# Mutations in a minibinder against the outer-membrane lipoprotein carrier protein

The target was the outer-membrane lipoprotein carrier protein from Pseudomonadota.

Target sequence: MRKLLVLFLAFAAGVAHAGAREQMDVFSNGVQGLAASFEQRVYDADGTLKETSSGTVQLQAPRQFRWEYVKPYPQLIVADGDHIWIYDPDMEQVTVRQQSLEEQNSPLAMLIDIGQMERQFKVTEGGQGQGLAWLELVPRKPDEAPFDRARLGFGPAGLARMEMFDGLGQRTVMGFSSWKRNPAFAAGTFTFVKPEGVDQIGEVAESAQVIPLRD

Starting binder sequence: SEEERRERRRIRREIYEKLTKIQEELKRRYEELGGLSEELEEAFEELFEELYVILRKALEKGVVSQAYYDFIKYGFLDIRREVEEIEEERRRR

Modelled complex:
Amino acid sequence: MRKLLVLFLAFAAGVAHAGAREQMDVFSNGVQGLAASFEQRVYDADGTLKETSSGTVQLQAPRQFRWEYVKPYPQLIVADGDHIWIYDPDMEQVTVRQQSLEEQNSPLAMLIDIGQMERQFKVTEGGQGQGLAWLELVPRKPDEAPFDRARLGFGPAGLARMEMFDGLGQRTVMGFSSWKRNPAFAAGTFTFVKPEGVDQIGEVAESAQVIPLRD
Amino acid sequence: SEEERRERRRIRREIYEKLTKIQEELKRRYEELGGLSEELEEAFEELFEELYVILRKALEKGVVSQAYYDFIKYGFLDIRREVEEIEEERRRR
């Protein structure tokens, strides 16, 4: 009993001293794709819980992702590398827009492109808390960022928590579980196919070749 | 109810149409002014505020989810970022 406890405490102490950047590097090393389950909670400036949701997330380098909200009602966000879709089955409506080369719908997507994260954010150690090692992300260009700051909390199984703070005092808290690194994605995972009878807002265009400001 | 659903669908279309008009207007002014200017920056702020008033009210009333709110917000920020990147490339030449 005491020998096992001492060994366990030494193991835990070693993990607790590893910086969050090192844990992020281990988590993301050799990763071209990620999948997980998530729970999301949104708090307003007064600290009141305004929204709770859950679902799955799938990411594939360089810029593909699928956010599938299951509860309390279905919503789907798909980025195929050229366009990003938000589909609401209950409203029978989908909205589409172009996905920019630097489009990041969440700091989470930057885990498959760490260089992009460092170009857009100042990344610093946030210390230990709640059993996690934290990274702090502060936008280098605040007027171009969707949030004032974000925090990434790493634990033994990888990224456990993400927090985002916007300029209106809103806080979004995400918990992750069941990580799969470099999973085999089914064909079509990152492709949106509009179901029959769904109203489409927005238009699909060719990629950057037809964007006047870039061409 | 069906009426509520129809109204929510209409509001989402209105929000996206405003985002699209903002993008078109900013591209037009950027080309007309020959680059970034104080007038263009003022246009960004004005159009951004108009969009955000509608979008925040829709979020507060539960007409749109946080995910939809973010989807539209990121779309606008992409427009601003794209313009800044093009201008930075021009100045480096």

All structures and binding changes described here were predicted by computation, and none was observed in an experiment.

1. The first variant combined Arg9Glu and Arg13Leu in binder helix 1 with Phe71Val in helix 3. Both arginines had formed salt bridges with target Asp199, while Phe71 lay against target strand residues including Ile84, Ile86 and Val96. Computed binding fell far below that of the starting design, which remained the incumbent. No reliable complex emerged. Lost charge pairing and a smaller hydrophobic side chain were plausible causes, but could not be separated.

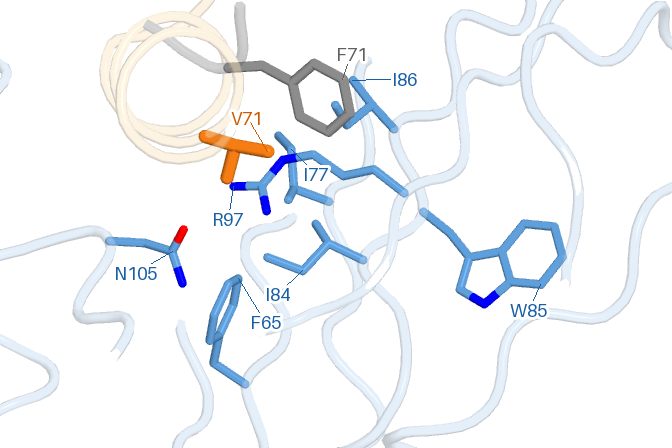
Phe71Val near target Ile84, Ile86 and Arg97, with the old side chain gray, the new one orange and target residues blue. The close-ups each come from a single predicted structure, whose polar contacts are dashed; only those that persist from model to model count as bonds in the text.

2. Arg5Asn in helix 1 was paired with Ala67Val in helix 3. Arg5 had bonded to the target's Glu92 and Asp90 backbone, and Ala67 rested against target Tyr69. The variant was predicted to bind far worse and could not be placed with confidence. Asparagine may have cost the salt bridge, or valine may have crowded the tyrosine.

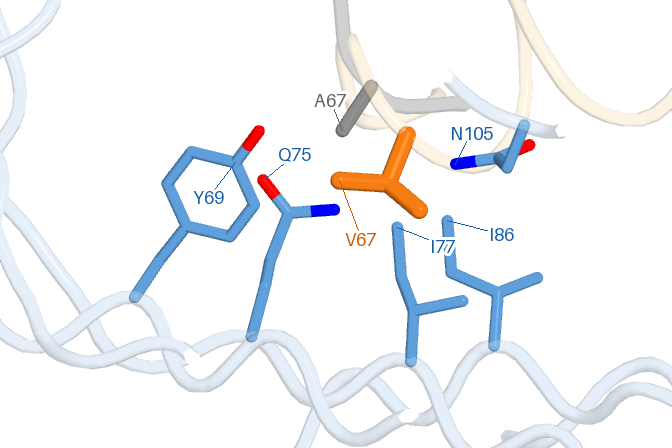
Ala67Val, overlaid on the incumbent's pose, near target Tyr69, Gln75 and Ile77.

3. Phe71Gln alone replaced the ring lying against the target's hydrophobic strand residues with a polar amide. It was predicted to impair binding. The binder shifted, and glutamine hydrogen-bonded to target Arg97 and still touched Ile84 and Ile86, but no longer Trp85, Thr95 or Val96. The added bond apparently did not repay the lost nonpolar contact.

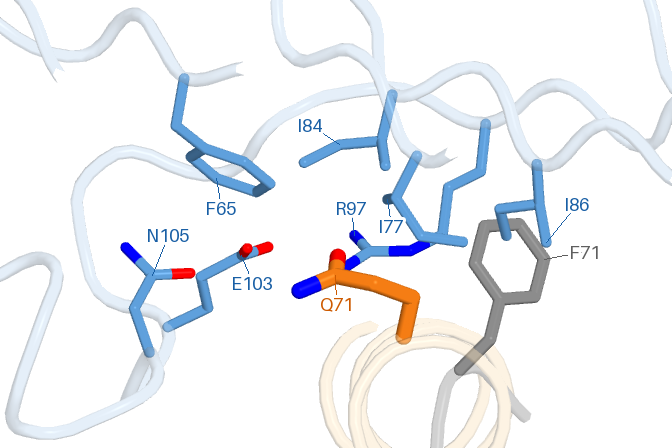
Phe71Gln among target Ile84, Ile86 and Arg97.

4. Arg12His changed a helix 1 residue that had paired with target Asp88 and leaned on Met91. The mutation was predicted to improve binding, and the variant became the incumbent. Histidine kept the Met91 contact without the salt bridge, while binder Glu82 gained contact with target Leu213. A compact polar ring may have suited this spot, though the contacts did not clearly explain the gain.

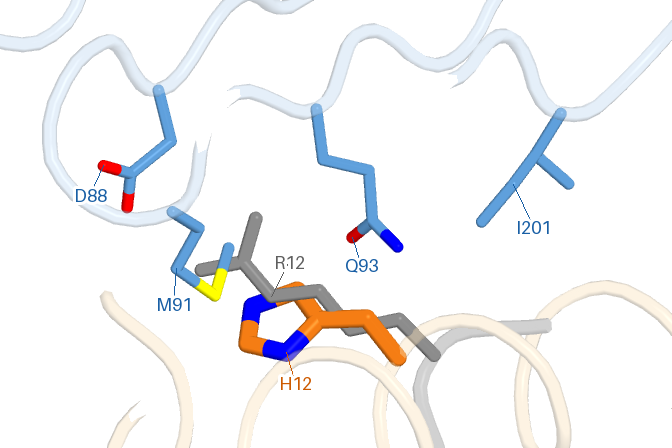
Arg12His beside target Asp88, Met91 and Gln93.

5. Arg13Leu was combined with Leu77Arg and Glu82Pro in helix 3. On the target, Arg13 had engaged Asp199 and Ile201, Leu77 had touched Pro146, and Glu82 had touched Leu213. Computed binding went down sharply. In a shifted pose, Arg77 still met Pro146, but Leu13 only grazed Ile201 and Pro82 made no lasting contact. The missing salt bridge and proline's tendency to disrupt helices were both possible causes.

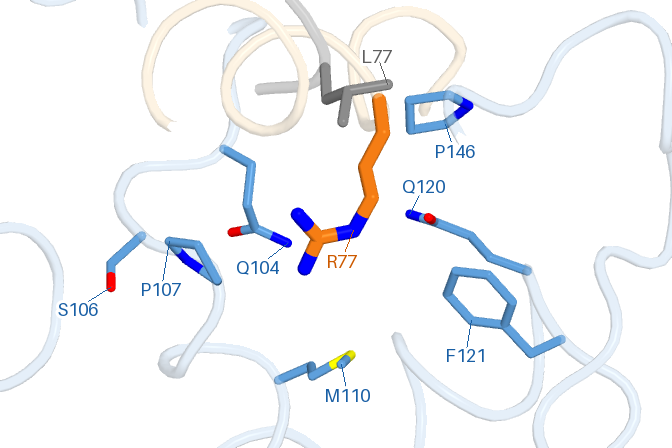
Leu77Arg near target Gln104, Pro107 and Pro146, with the earlier binder overlaid on the new pose.

6. Tyr16Trp enlarged a helix 1 ring that had lain against target Thr95, Ile201 and Gly202 and hydrogen-bonded to the Val96 backbone. Computed binding was essentially unchanged, so the incumbent stayed. Tryptophan lost the hydrogen bond but kept the packing and extended it to target Arg97. The broader ring perhaps compensated for the missing hydroxyl.

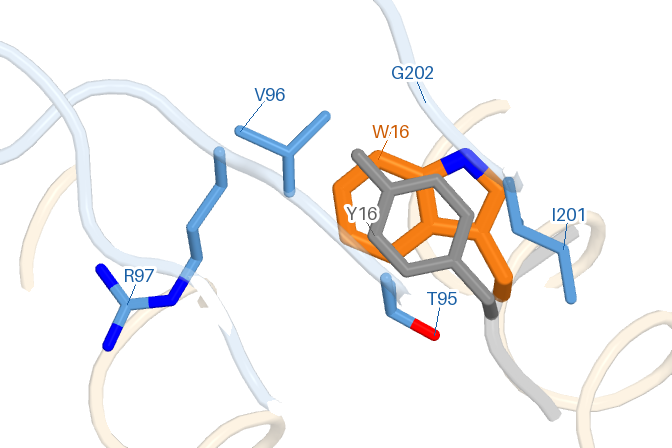
Tyr16Trp beside target Thr95, Val96, Arg97 and Ile201.

7. His12Phe put a nonpolar ring where the binder's histidine had touched target Met91. The variant was predicted to bind much worse. Phenylalanine still met Met91, but the binder moved, losing hydrogen bonds from its Arg9 to target Gln93 and from its Tyr16 to target Val96. Since arginine and histidine both fared better, this site near target Asp88 probably preferred a side chain capable of polar interactions.

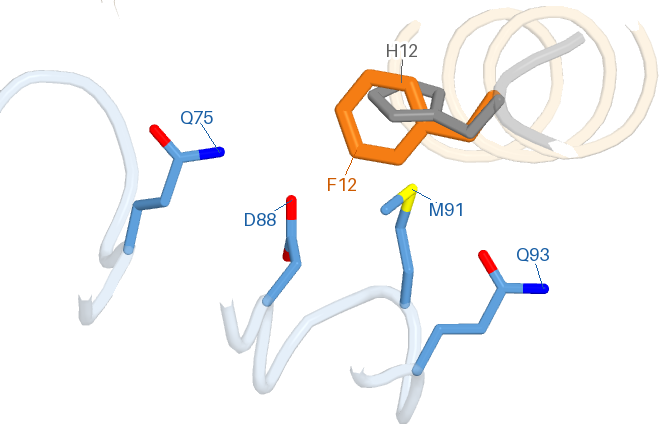
His12Phe near target Asp88, Met91 and Gln93.

8. Arg9Met removed the charge from a helix 1 residue that had both packed against and hydrogen-bonded to target Met91 and Gln93. This was predicted to diminish binding. Methionine preserved the packing but not the hydrogen bonds, suggesting that a long side chain reproduced only part of what arginine offered.

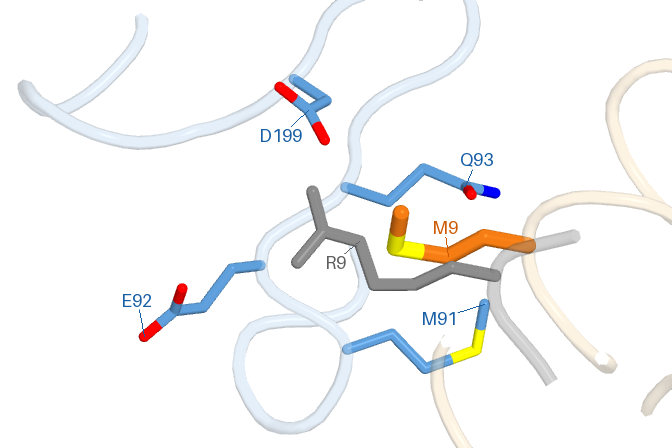
Arg9Met beside target Met91, Gln93 and Asp199.

9. Arg8Ser shortened another helix 1 residue that had rested on target Met91. Computed binding went down. Serine only brushed target Met91 and Gln93, and the binder's neighboring Arg9 lost some of its hold on both. Arginine's long aliphatic stem may have helped seat this end of the helix.

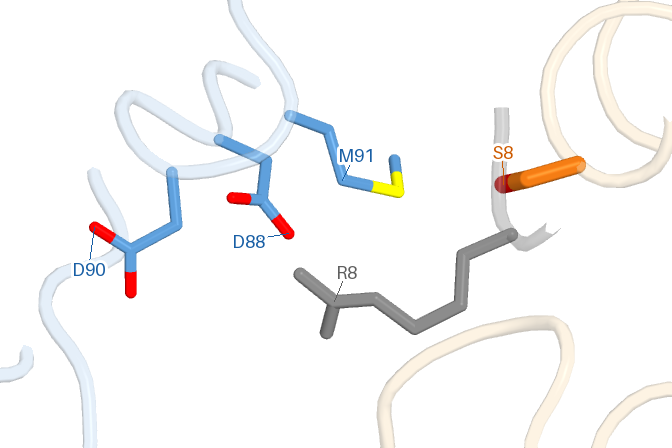
Arg8Ser near target Asp88, Asp90 and Met91.

10. Arg9Asp and Gln23Leu in helix 1 came with Asp78Tyr in helix 3. On the target, Arg9 had held Met91 and Gln93, Gln23 had touched Val210, and Asp78 had hydrogen-bonded to Ser100 near Glu103. The set was predicted to impair binding severely, and gave no trustworthy pose. Aspartate at position 9 might have been repelled by target Asp199, but the other mutations could also have contributed.

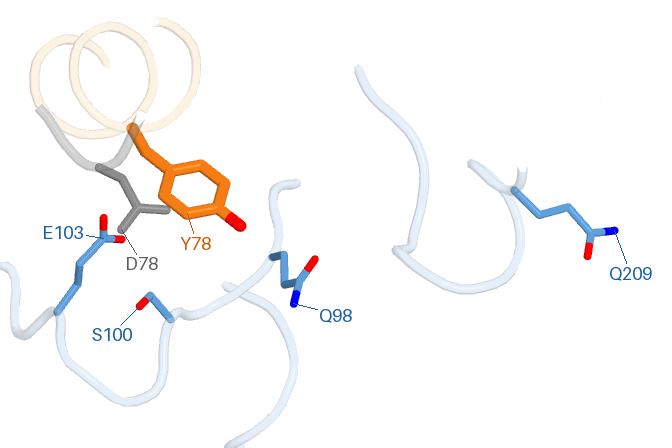
Asp78Tyr near target Gln98, Ser100 and Glu103.

11. Arg13Phe and Glu82Met exchanged charged binder residues for hydrophobic ones. Arg13 had bridged to target Asp199 and lain on Ile201, while Glu82 had touched target Leu213. Computed binding dropped steeply. The complex was too uncertain for contacts to be read. Losing the Asp199 salt bridge would fit this and the earlier replacements of Arg13, although none tested that position alone.

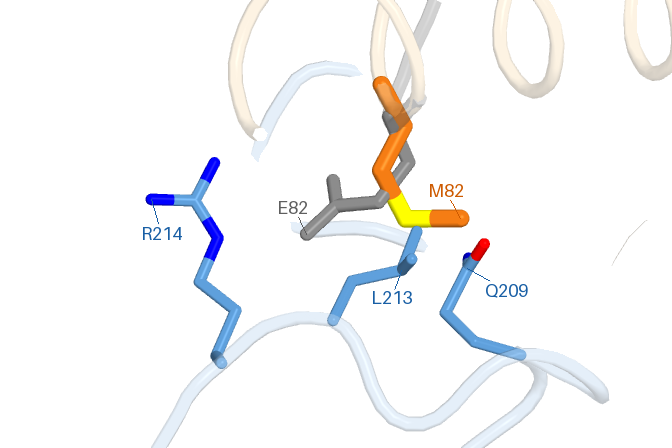
Glu82Met, overlaid on the incumbent's pose, near target Gln209, Leu213 and Arg214.

12. Phe48Gly and Leu59Glu both lay in binder helix 2. Phe48 had made no persistent target contact, and Leu59 had only grazed target Gln170. The pair was predicted to boost binding and joined His12 in the new incumbent. Glu59 formed a salt bridge with target Lys50, despite the nearby Glu51, while Gly48 stayed out of contact. The new charge pair was a likely contributor, but an indirect effect of glycine could not be excluded.

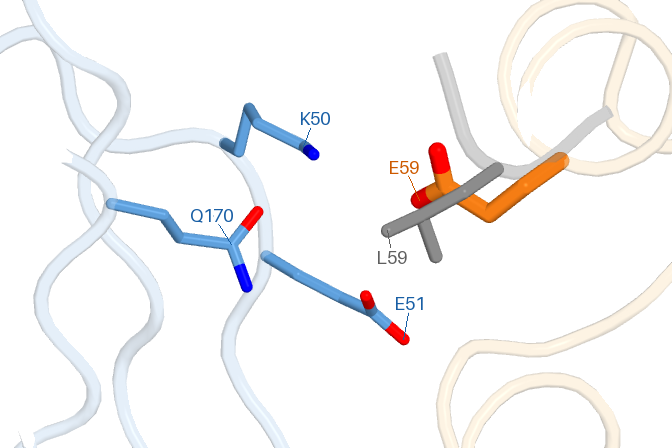
Leu59Glu beside target Lys50, Glu51 and Gln170.

13. Phe71Leu substituted a smaller hydrophobic side chain for the ring that had touched target Ile84, Ile86, Thr95, Val96 and Arg97. The variant was predicted to bind worse. Leucine kept most of these contacts but missed Val96, and binder Tyr68 came away from target Ile86. Hydrophobicity alone seemed insufficient, with the size and flat shape of phenylalanine probably mattering too.

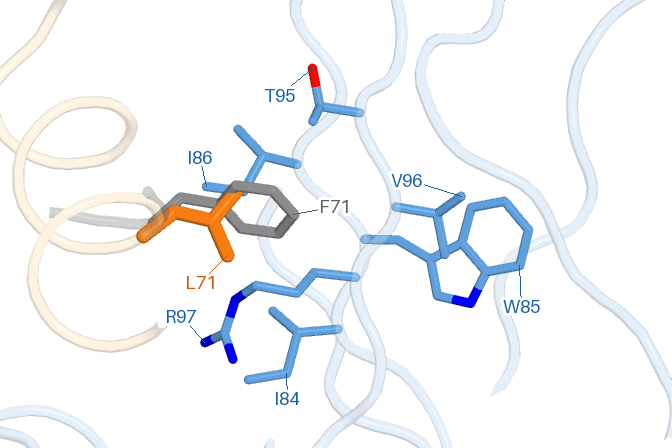
Phe71Leu among target Ile84, Ile86, Thr95 and Val96.

14. Val53Arg in helix 2 accompanied Lys73Leu and Ile86Leu in helix 3. Of these binder residues, only Lys73 had steadily touched the target, packing against Pro146 and hydrogen-bonding to its backbone. Computed binding stayed about level, and the incumbent was kept. Leu73 retained the packing without the bond, and the other two remained out of contact. That hydrogen bond therefore appeared dispensable, unless the accompanying changes offset its loss.

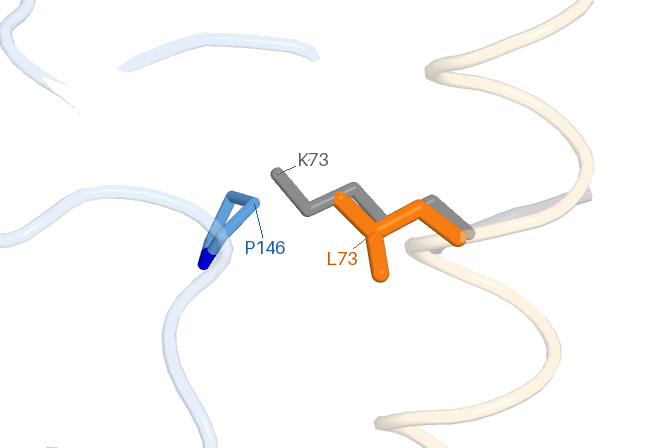
Lys73Leu next to target Pro146.

15. Val64Ile, in the loop before helix 3, was combined with Glu84Arg and Glu85Arg within that helix. Val64 had lacked a steady partner, while Glu84 and Glu85 had sat near the like charges of target Glu144 and Glu102, respectively. Computed binding went up, and this variant became the incumbent. Arg84 formed salt bridges with target Asp143 and Glu144, Arg85 lay against Glu102, and Ile64 made no lasting contact. Turning repulsion into attraction was the likeliest explanation, though no single mutation could be credited.

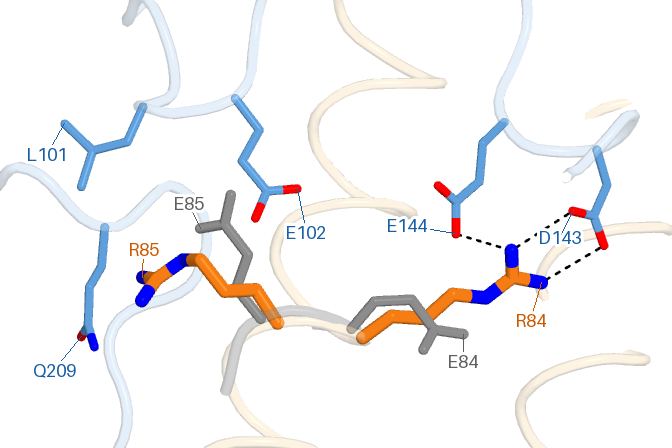
Glu84Arg and Glu85Arg near target Glu102, Asp143 and Glu144.

16. Phe71Val and Asp78Thr both altered helix 3. Phe71 had covered the target's strands around Ile84 and Val96, and Asp78 had paired with target Arg97 while touching Ser100 and Glu103. Together they were predicted to diminish binding greatly. Valine kept the backbone hydrogen bond to Arg97 but packed only against target Ile77 and Ile86. Threonine touched target Glu102 and Glu103 and made no salt bridge. An underfilled hydrophobic site probably contributed, perhaps along with the lost charge pair.

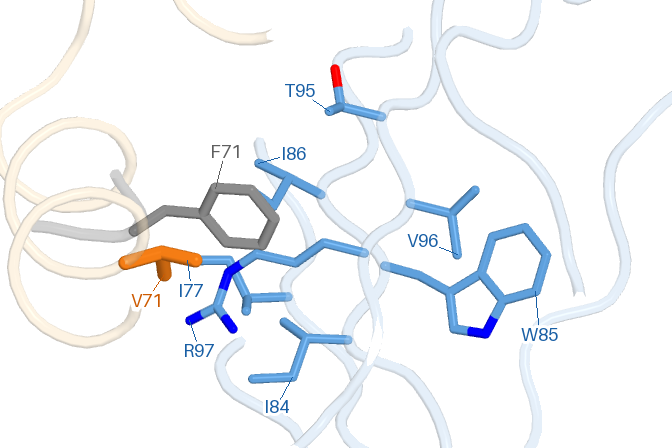
Phe71Val among target Ile77, Ile84, Ile86 and Arg97.

17. Arg9Leu and Lys27Trp in helix 1 were joined by Phe71Met. On the target, Arg9 had engaged Met91, Gln93 and Asp199, Lys27 had touched Ile211, and Phe71 had occupied its site on the strands. The variant was predicted to bind worse and was set aside. Leu9 touched target Gln93, Asp199 and Ile201 without polar bonds, Trp27 met target Pro212, and Met71 packed only against target Ile77 and Ile86. Losses at positions 9 and 71 would fit the earlier single mutations, while the effect of Trp27 remained unresolved.

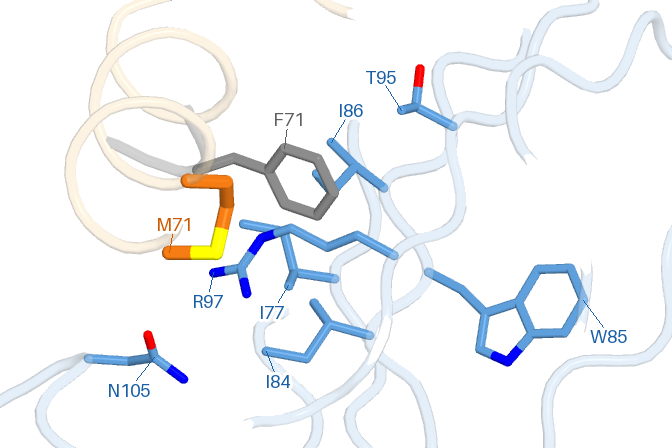
Phe71Met among target Ile77, Ile84, Ile86 and Thr95.

The best design overall was variant 15, which carried Arg12His, Phe48Gly, Leu59Glu, Val64Ile, Glu84Arg and Glu85Arg. It was predicted to bind far better than the starting design, and its interface was modelled with confidence.

Final binder sequence: SEEERRERRRIHREIYEKLTKIQEELKRRYEELGGLSEELEEAFEELGEELYVILRKAEEKGVISQAYYDFIKYGFLDIRREVRRIEEERRRR

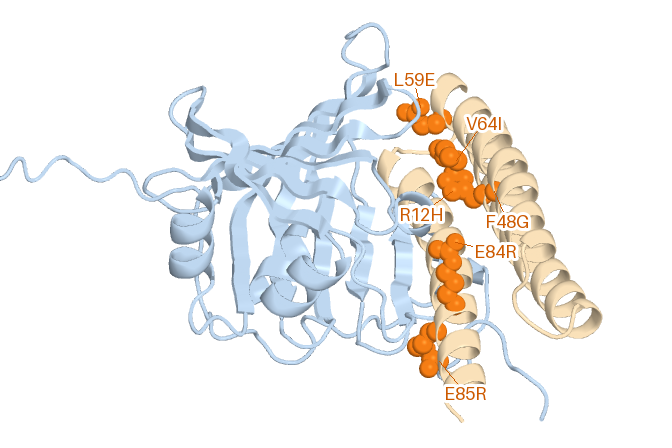
The whole final complex, with the target pale blue, the binder pale orange and side chains that differ from the start as orange spheres.

The predictions favored a binder with aromatic side chains against the target's strands and complementary charges around them. Phenylalanine was preferred at binder position 71, against target Ile84, Ile86 and Thr95 to Arg97, while position 16 accepted either tyrosine or tryptophan. Along helix 1, the predictions favored arginine at positions 8 and 9 and histidine at 12, all gathered around target Met91. They also supported keeping Arg5 and Arg13 opposite target Glu92 and Asp199, and a small Ala67 against target Tyr69, although that evidence came only from combined mutations. With the same caveat, they favored arginines at 84 and 85 facing the acidic target residues Asp143, Glu144 and Glu102, and glutamate at 59 facing target Lys50.

The changes to avoid, according to the predictions, were smaller or polar side chains at binder position 71, phenylalanine at 12, a short residue at 8 and loss of the positive charge at 9. Hydrophobic residues at 13, replacements of Asp78 and proline within helix 3 also warranted caution, since they appeared only in combinations predicted to bind far worse.